User: The target is a Fic family protein from Capnocytophaga: QGVENSRSKTQGVKRQGVKRQGVEKARSNKKEKIIERIIAFCQEPHTLQEIAQELGFSDRYKMKRKYINPLLGDVLQMTSVESKNAPTQKYVVISK
The starting design is an 89-residue minibinder: SKIDKYLKKIAKEVKKEFADEISKRPGHVLEAWVHPDDKDPNIYIATVEIFKKVNGKIRLIKEKEVKIRKKDIRKAKRLLRRLARELLQ

Co-folded model of the target and the binder:
Amino acid sequence: QGVENSRSKTQGVKRQGVKRQGVEKARSNKKEKIIERIIAFCQEPHTLQEIAQELGFSDRYKMKRKYINPLLGDVLQMTSVESKNAPTQKYVVISK
Amino acid sequence: SKIDKYLKKIAKEVKKEFADEISKRPGHVLEAWVHPDDKDPNIYIATVEIFKKVNGKIRLIKEKEVKIRKKDIRKAKRLLRRLARELLQ
Repeated sequence: QGVENSRSKTQGVKRQGVKRQGVEKARSNKKEKIIERIIAFCQEPHTLQEIAQELGFSDRYKMKRKYINPLLGDVLQMTSVESKNAPTQKYVVISK
Repeated sequence: SKIDKYLKKIAKEVKKEFADEISKRPGHVLEAWVHPDDKDPNIYIATVEIFKKVNGKIRLIKEKEVKIRKKDIRKAKRLLRRLARELLQ
């Protein structure tokens, strides 16, 4: 009779990192939400200033470094071949 | 403004200074620029970026920046040059 809780072992051990995971997941979800908003807004081309205003950021260049630069060449592209950091530069989601 | 024009001029000069070196690297482009900080009007950020064209897409592969006090803005060209050398190592 000792056939008791057959699934006994796995629960507690596999949950050891839950608290740390929860904090890291909350930060990741915030960043992912910001990225999703950028992607939605940049279905049409927009400048850094327009993107920052839409998302509520007060510093467009800090936003660029944190959220735009990592997406360049993968999710977003610049629309102008001129000076890459001109205020008139726009960013748009890459088509296919 | 006079500061903006000066900063654009020295950034152009630094890009020109490294043009031969960057041209030896296929698809690479070096950008240099200086912009104000978001919270402190007495701070500027000097930035150098290296992009690479890969399969028709332009990616940012390296970047470096340094803060400059507005009263030390005359050092911006030297700092941009240093950042460029560090990224091209």
How does it sit on the target?

Advisor: It presents three beta strands and a loop. Structures and outcomes here are all computed, with no lab measurement behind them.

On the first strand, binder W33 and H35 lie against target Y61, W33 also meets target N85, and E31 forms a salt bridge with target K84. Loop residues D37 and D38 sit near the like-charged target D59. On the second strand, E49 pairs with target K64 and hydrogen bonds to target N85, while F51 rests on target K84. The third strand, from K57 to E65, touches target R65, N69, G73, K84 and I94.

User: Taking this design as the reference, what's the likely effect of P36Q?

Advisor: Likely a gain in binding. Binder position 36, on the first strand, only grazes target Y61 with either residue, so contacts don't explain the gain. Glutamine restores the backbone NH that proline lacks and may suit the strand better. This mutant becomes the reference.

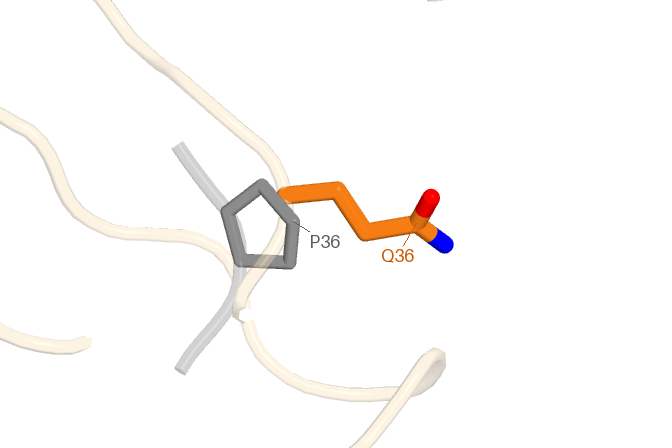
P36Q, with no target residue near enough to draw; close-ups show the old side chain in gray, the new in orange and target residues in blue. The close-ups each come from a single predicted structure, whose polar contacts are dashed; only those that persist from model to model count as bonds in the text.

User: Does R59M make the association less stable?

Advisor: Yes, it is predicted to become less stable. Arginine and methionine both lie against target G73 from the third strand, and the mutant adds a contact between binder E65 and target R65. Neither accounts for the loss, though the positive charge may be useful near target D74. R59 stays.

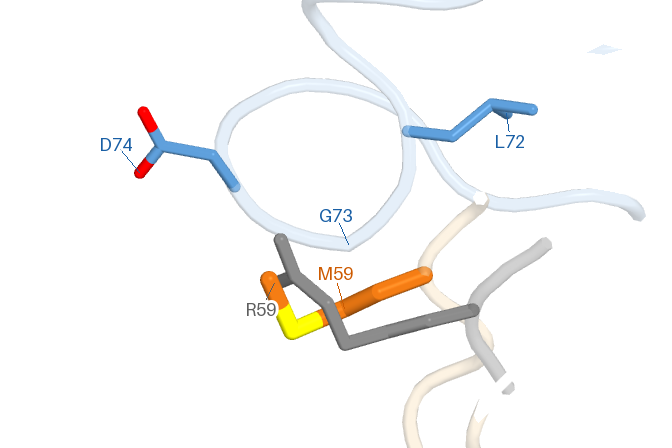
R59M with target L72, G73 and D74.

User: Suppose H35W were present. Would this be a poorer binder?

Advisor: Yes, a much poorer one in the prediction. Binder H35 rests against target Y61, whereas the tryptophan mutant cannot be placed reliably on the target. The double ring may be too bulky for this spot.

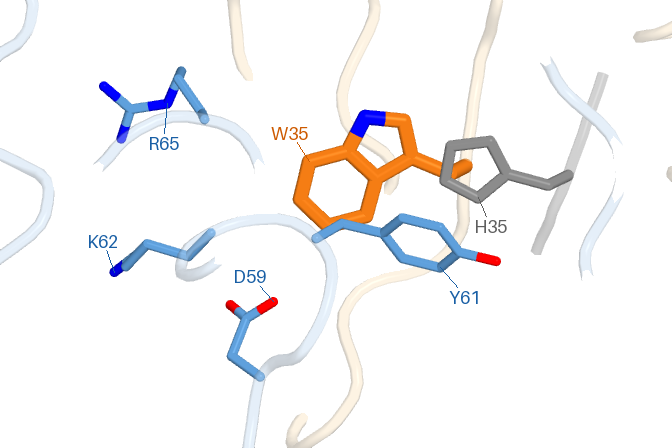
H35W with target D59, Y61, K62 and R65.

User: After W33L, how well does it bind?

Advisor: Far less well, by prediction. Leucine still touches target Y61 and N85, but binder E31 loses its salt bridge to target K84, and binder D38 leaves target Y61. A new salt bridge from binder R59 to target D74 and a contact from binder E65 to target R65 don't compensate. Tryptophan's broad face may brace the surrounding interface.

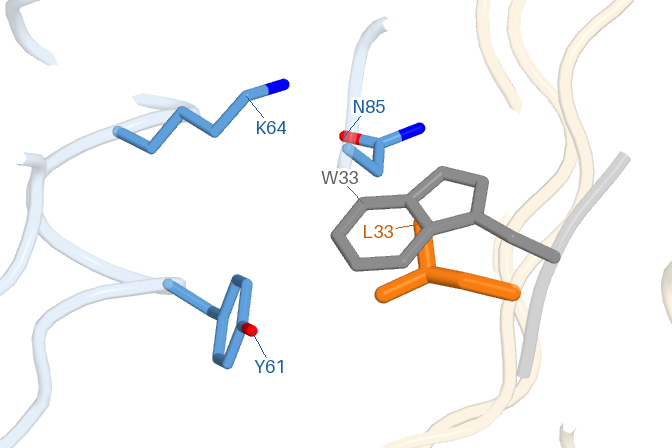
W33L with target Y61, K64 and N85.

User: Is Q36L expected to increase affinity?

Advisor: No, a large decrease is expected. Leucine, like glutamine, only brushes target Y61, and binder E65 gains a contact with target R65, so the cause isn't evident. Leucine also has a backbone NH, so that alone cannot explain glutamine's advantage. A polar side chain may matter here.

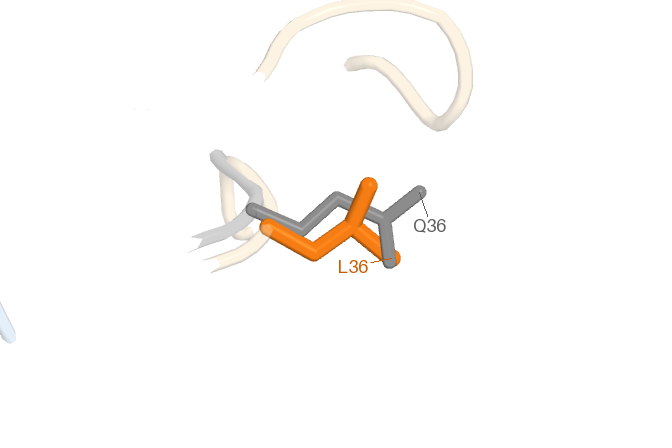
Q36L, with no target residue close enough to be drawn.

User: Does E49Q help or hurt?

Advisor: It is predicted to hurt badly. Binder E49 makes a salt bridge with target K64 and a hydrogen bond to target N85, and with glutamine no dependable binding arrangement emerges. The two side chains are nearly the same shape, which suggests that the negative charge is what counts.

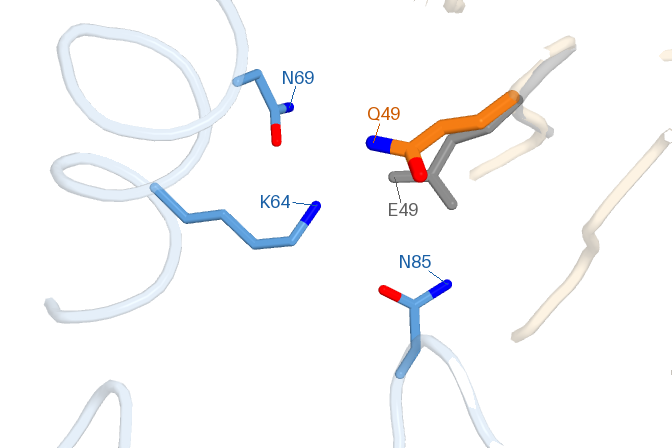
E49Q laid onto the reference pose, with target K64, N69 and N85.

User: What's the likely effect of W33N?

Advisor: Likely a large loss in binding. Binder W33 spans target Y61 and N85, while the asparagine mutant's position on the target is uncertain. A small polar amide probably cannot replace the surface that the large ring buries.

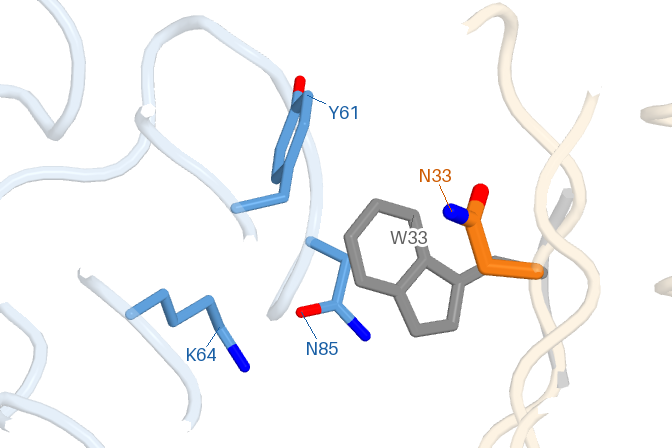
W33N laid onto the reference pose, with target Y61, K64 and N85.

User: Does H35K make the association less stable?

Advisor: Yes, much less stable in the model. Lysine replaces the compact ring that lies against target Y61, and the complex no longer has a clear geometry. A flexible, positive chain may be a poor match for a surface already rich in lysine and arginine.

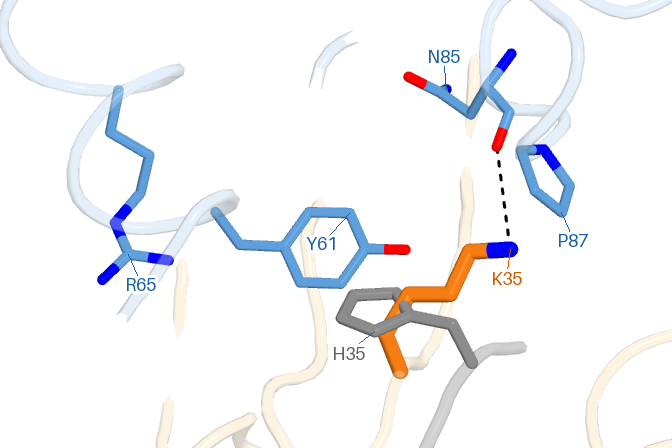
H35K with target Y61, R65, N85 and P87.

User: Suppose E31R were present. Would binding be poorer?

Advisor: Yes, far poorer is the prediction. Binder E31 lies against target K84 and pairs with its charge, while the arginine mutant has no trustworthy placement. Reversing the charge plausibly turns attraction into repulsion. The reference still carries only P36Q.

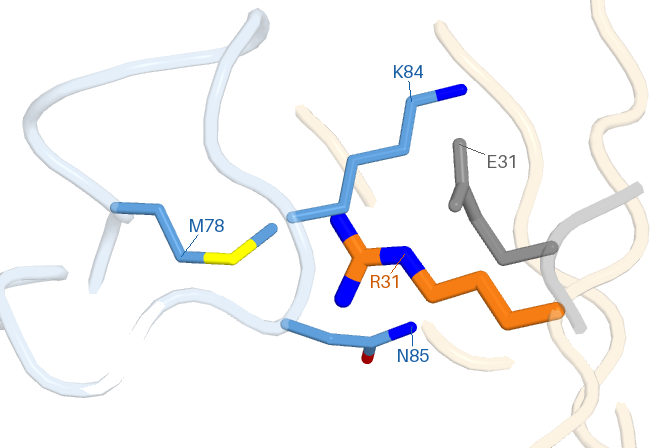
E31R with target M78, K84 and N85.

User: After L60F, how well does it bind?

Advisor: Better than before, according to the prediction. On the third strand, binder L60 touches target N69, and phenylalanine keeps that contact while also reaching target L72. Binder E65 gains a contact with target R65, although binder E63 loses a hydrogen bond to target N69. The larger ring probably helps by covering the hydrophobic leucine. The reference now carries P36Q and L60F.

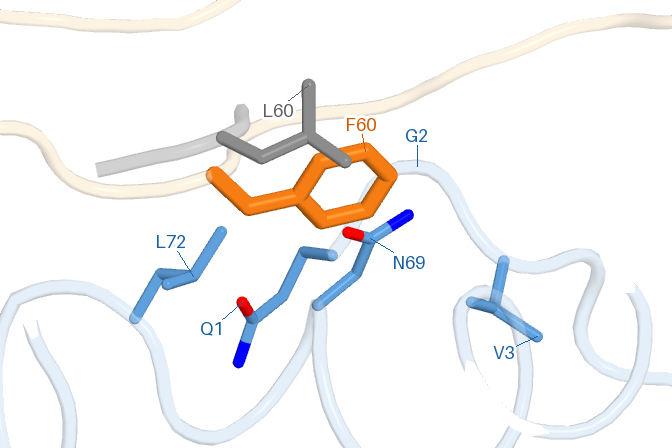
L60F with target Q1, G2, V3, N69 and L72.

User: Is E49D expected to increase affinity?

Advisor: No, little change is expected. The shorter aspartate keeps the hydrogen bond to target N85 but gives up the salt bridge to target K64, while binder I58 gains a contact with target K84. Set beside E49Q, this suggests that negative charge here matters more than that particular salt bridge. E49 stays.

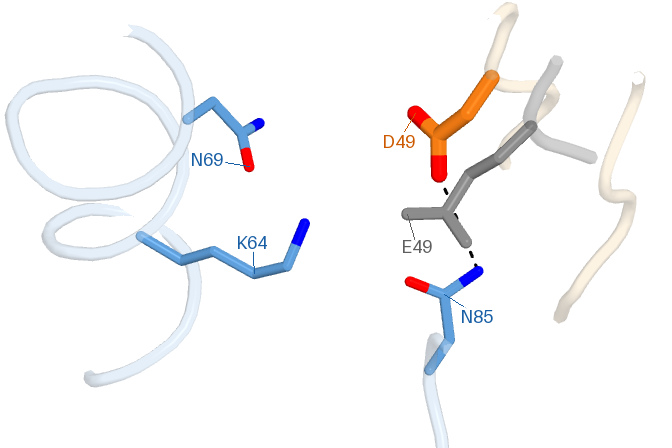
E49D with target K64, N69 and N85.

User: Does E63D help or hurt?

Advisor: Neither, as modelled. Binder E63 leans on target R65 from the third strand, and aspartate forms a salt bridge with it instead. Binder K39 also gains a hydrogen bond to target S58. Such polar pairings may bring little net benefit when they compete with water, and the reference is unchanged.

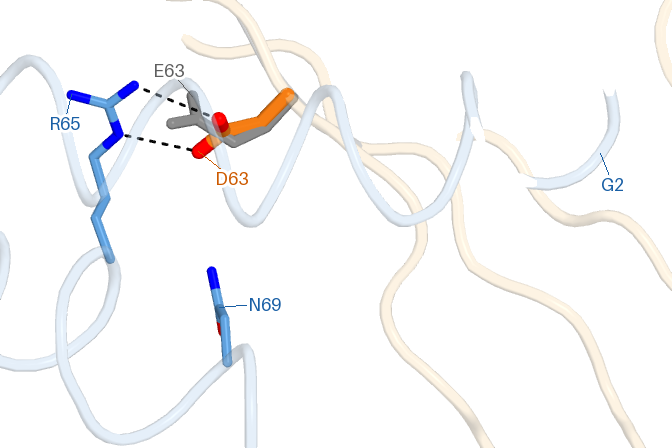
E63D with target G2, R65 and N69.

User: What's the likely effect of E63S?

Advisor: Likely no real change in binding. Serine gives up glutamate's contact with target R65 and makes no lasting one of its own, while binder I58 picks up target K84. Position 63 appears to contribute little, perhaps because binder E65 also engages that arginine. E63 stays.

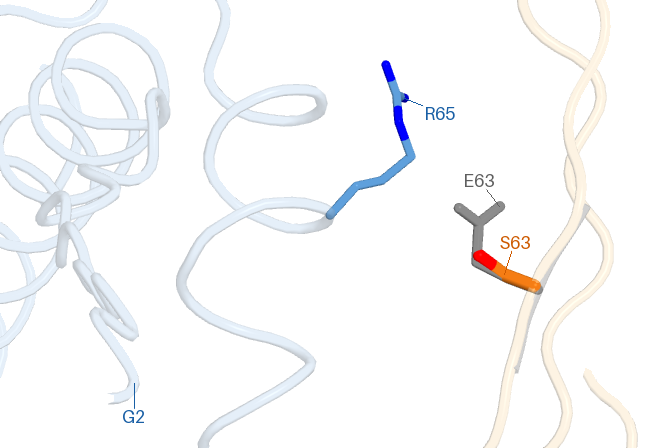
E63S with target G2 and R65.

User: Does W33Y make the association less stable?

Advisor: Yes, it is computed to be far less stable. Tyrosine still meets target Y61 and N85, but the binder shifts, with E49 now hydrogen bonding to target N69 and F51 touching target L72. Together with the leucine and asparagine mutants, this suggests that tryptophan's size and shape matter beyond simply being aromatic.

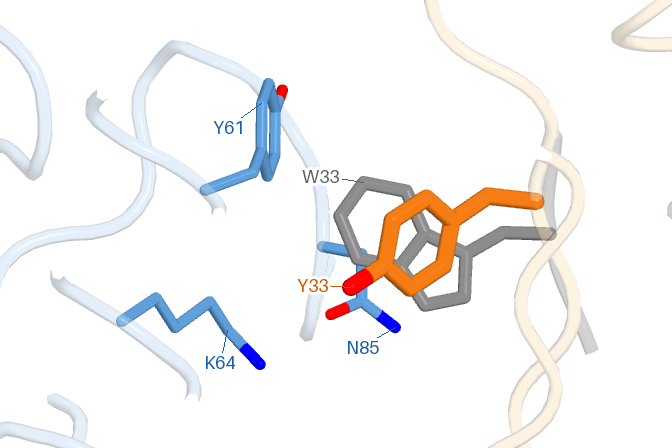
W33Y with target Y61, K64 and N85.

User: Suppose F60V were present. Would this be a poorer binder?

Advisor: Yes, it is predicted to be much poorer. Valine keeps target N69 but falls short of target L72, and the binder moves. Its F51 gains target M78, but D38 loses contact with target R60, and two hydrogen bonds go: binder E49 to target N85, and the backbone link from binder I58 to target G73. Phenylalanine's reach seems to help anchor the third strand.

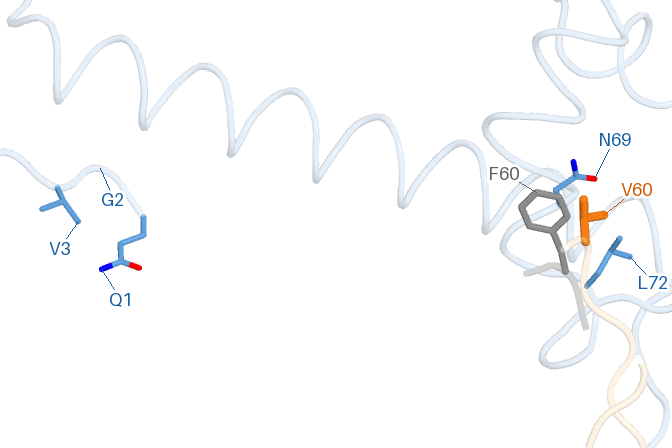
F60V with target Q1, G2, V3, N69 and L72.

User: After H35F, how well does it bind?

Advisor: Probably far less well, going by the model. Phenylalanine lies against target Y61 as histidine does, but binder D38 loses its contact with target D59, while binder F51 gains target M78. Since tryptophan and lysine also fare badly, histidine's combination of a small ring and polar nitrogens may be what fits.

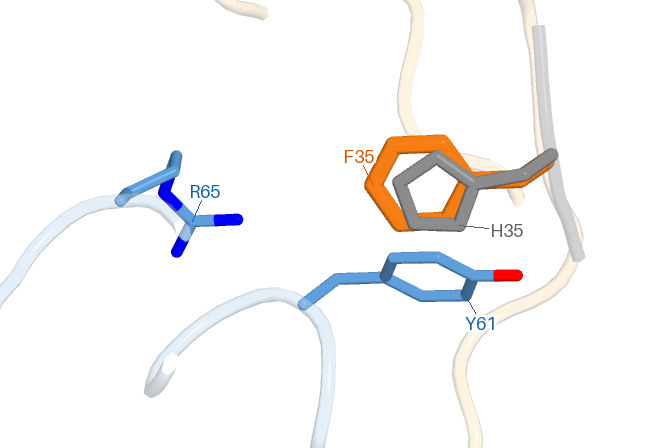
H35F with target Y61 and R65.

User: Is D38Q expected to increase affinity?

Advisor: No, a steep decrease is expected. In the reference, this binder loop residue touches target D59, R60 and Y61, with both a salt bridge to R60 and a hydrogen bond to its backbone. Glutamine touches only target S58 and D59. Elsewhere, binder E65 leaves target R65, while binder E49, F51 and I58 gain contacts with target N69, L72 and K84, respectively. The hold on target R60 apparently outweighs any repulsion from target D59.

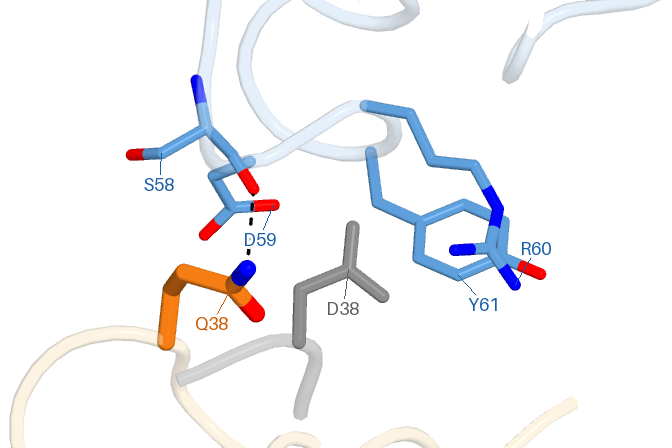
D38Q with target S58, D59, R60 and Y61.

User: Does D38L help or hurt?

Advisor: It hurts greatly in the prediction. Leucine also touches just target S58 and D59, and its nonpolar side chain can make neither of aspartate's bonds to target R60. Binder E49 trades its hydrogen bond to target N85 for one to N69, and binder E65 leaves target R65. Contacts gained by binder V29 with target K84 and binder F51 with target M78 don't make up for this. Both replacements point to a need for the short, acidic side chain.

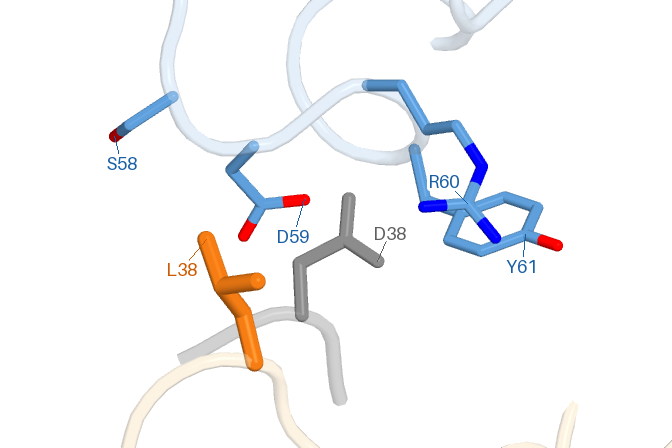
D38L with target S58, D59, R60 and Y61.

User: What's the likely effect of E31R now that the reference has F60?

Advisor: Likely a large loss in binding again. Here binder E31 rests against target K84 without a salt bridge, whereas arginine only skims target M78, S83 through A86, and Q89. The binder shifts: W33 and E49 lose target N85, and F51 moves from target K84 to L72 and M78, while W33 gains target A86. A positive charge beside target K84 seems unwelcome in both backgrounds.

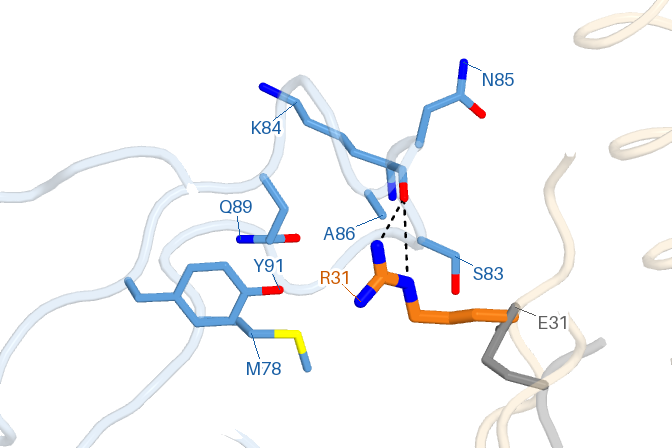
E31R with target M78, S83, K84, N85, A86, Q89 and Y91.

User: Which design is best overall?

Advisor: The one carrying P36Q and L60F, which has a confidently modelled interface and is predicted to bind far better than the start: SKIDKYLKKIAKEVKKEFADEISKRPGHVLEAWVHQDDKDPNIYIATVEIFKKVNGKIRFIKEKEVKIRKKDIRKAKRLLRRLARELLQ

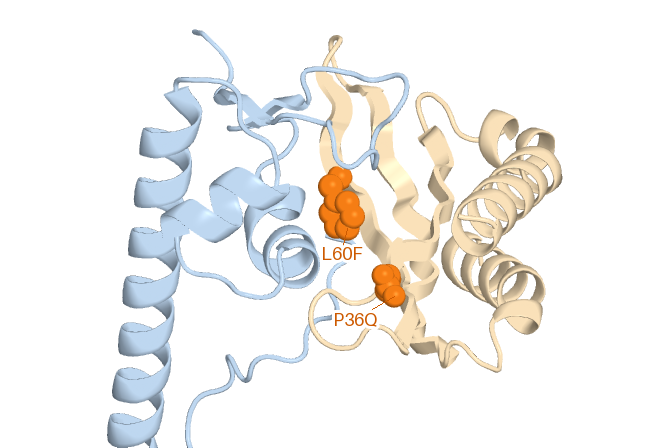
The final complex, with the target pale blue, the binder pale orange and the side chains that differ from the start as orange spheres.

User: What does this target want from a binder?

Advisor: The predictions favor acidic side chains facing its positive residues: binder E31 beside target K84, D38 holding target R60, and glutamate or aspartate at 49 near target K64 and N85. They also favor particular rings: binder W33 across target Y61 and N85, H35 against target Y61, and F60 reaching target N69 and L72. Glutamine is preferred at binder position 36 and arginine over methionine at 59, for less clear reasons, while 63 accepts glutamate, aspartate or serine.

The changes to avoid, on these predictions, are a positive charge at binder position 31, neutral residues at 38 or 49, smaller side chains at 33 or 60, and leucine at 36. Even swapping one aromatic ring for another is disfavored at 33 and 35.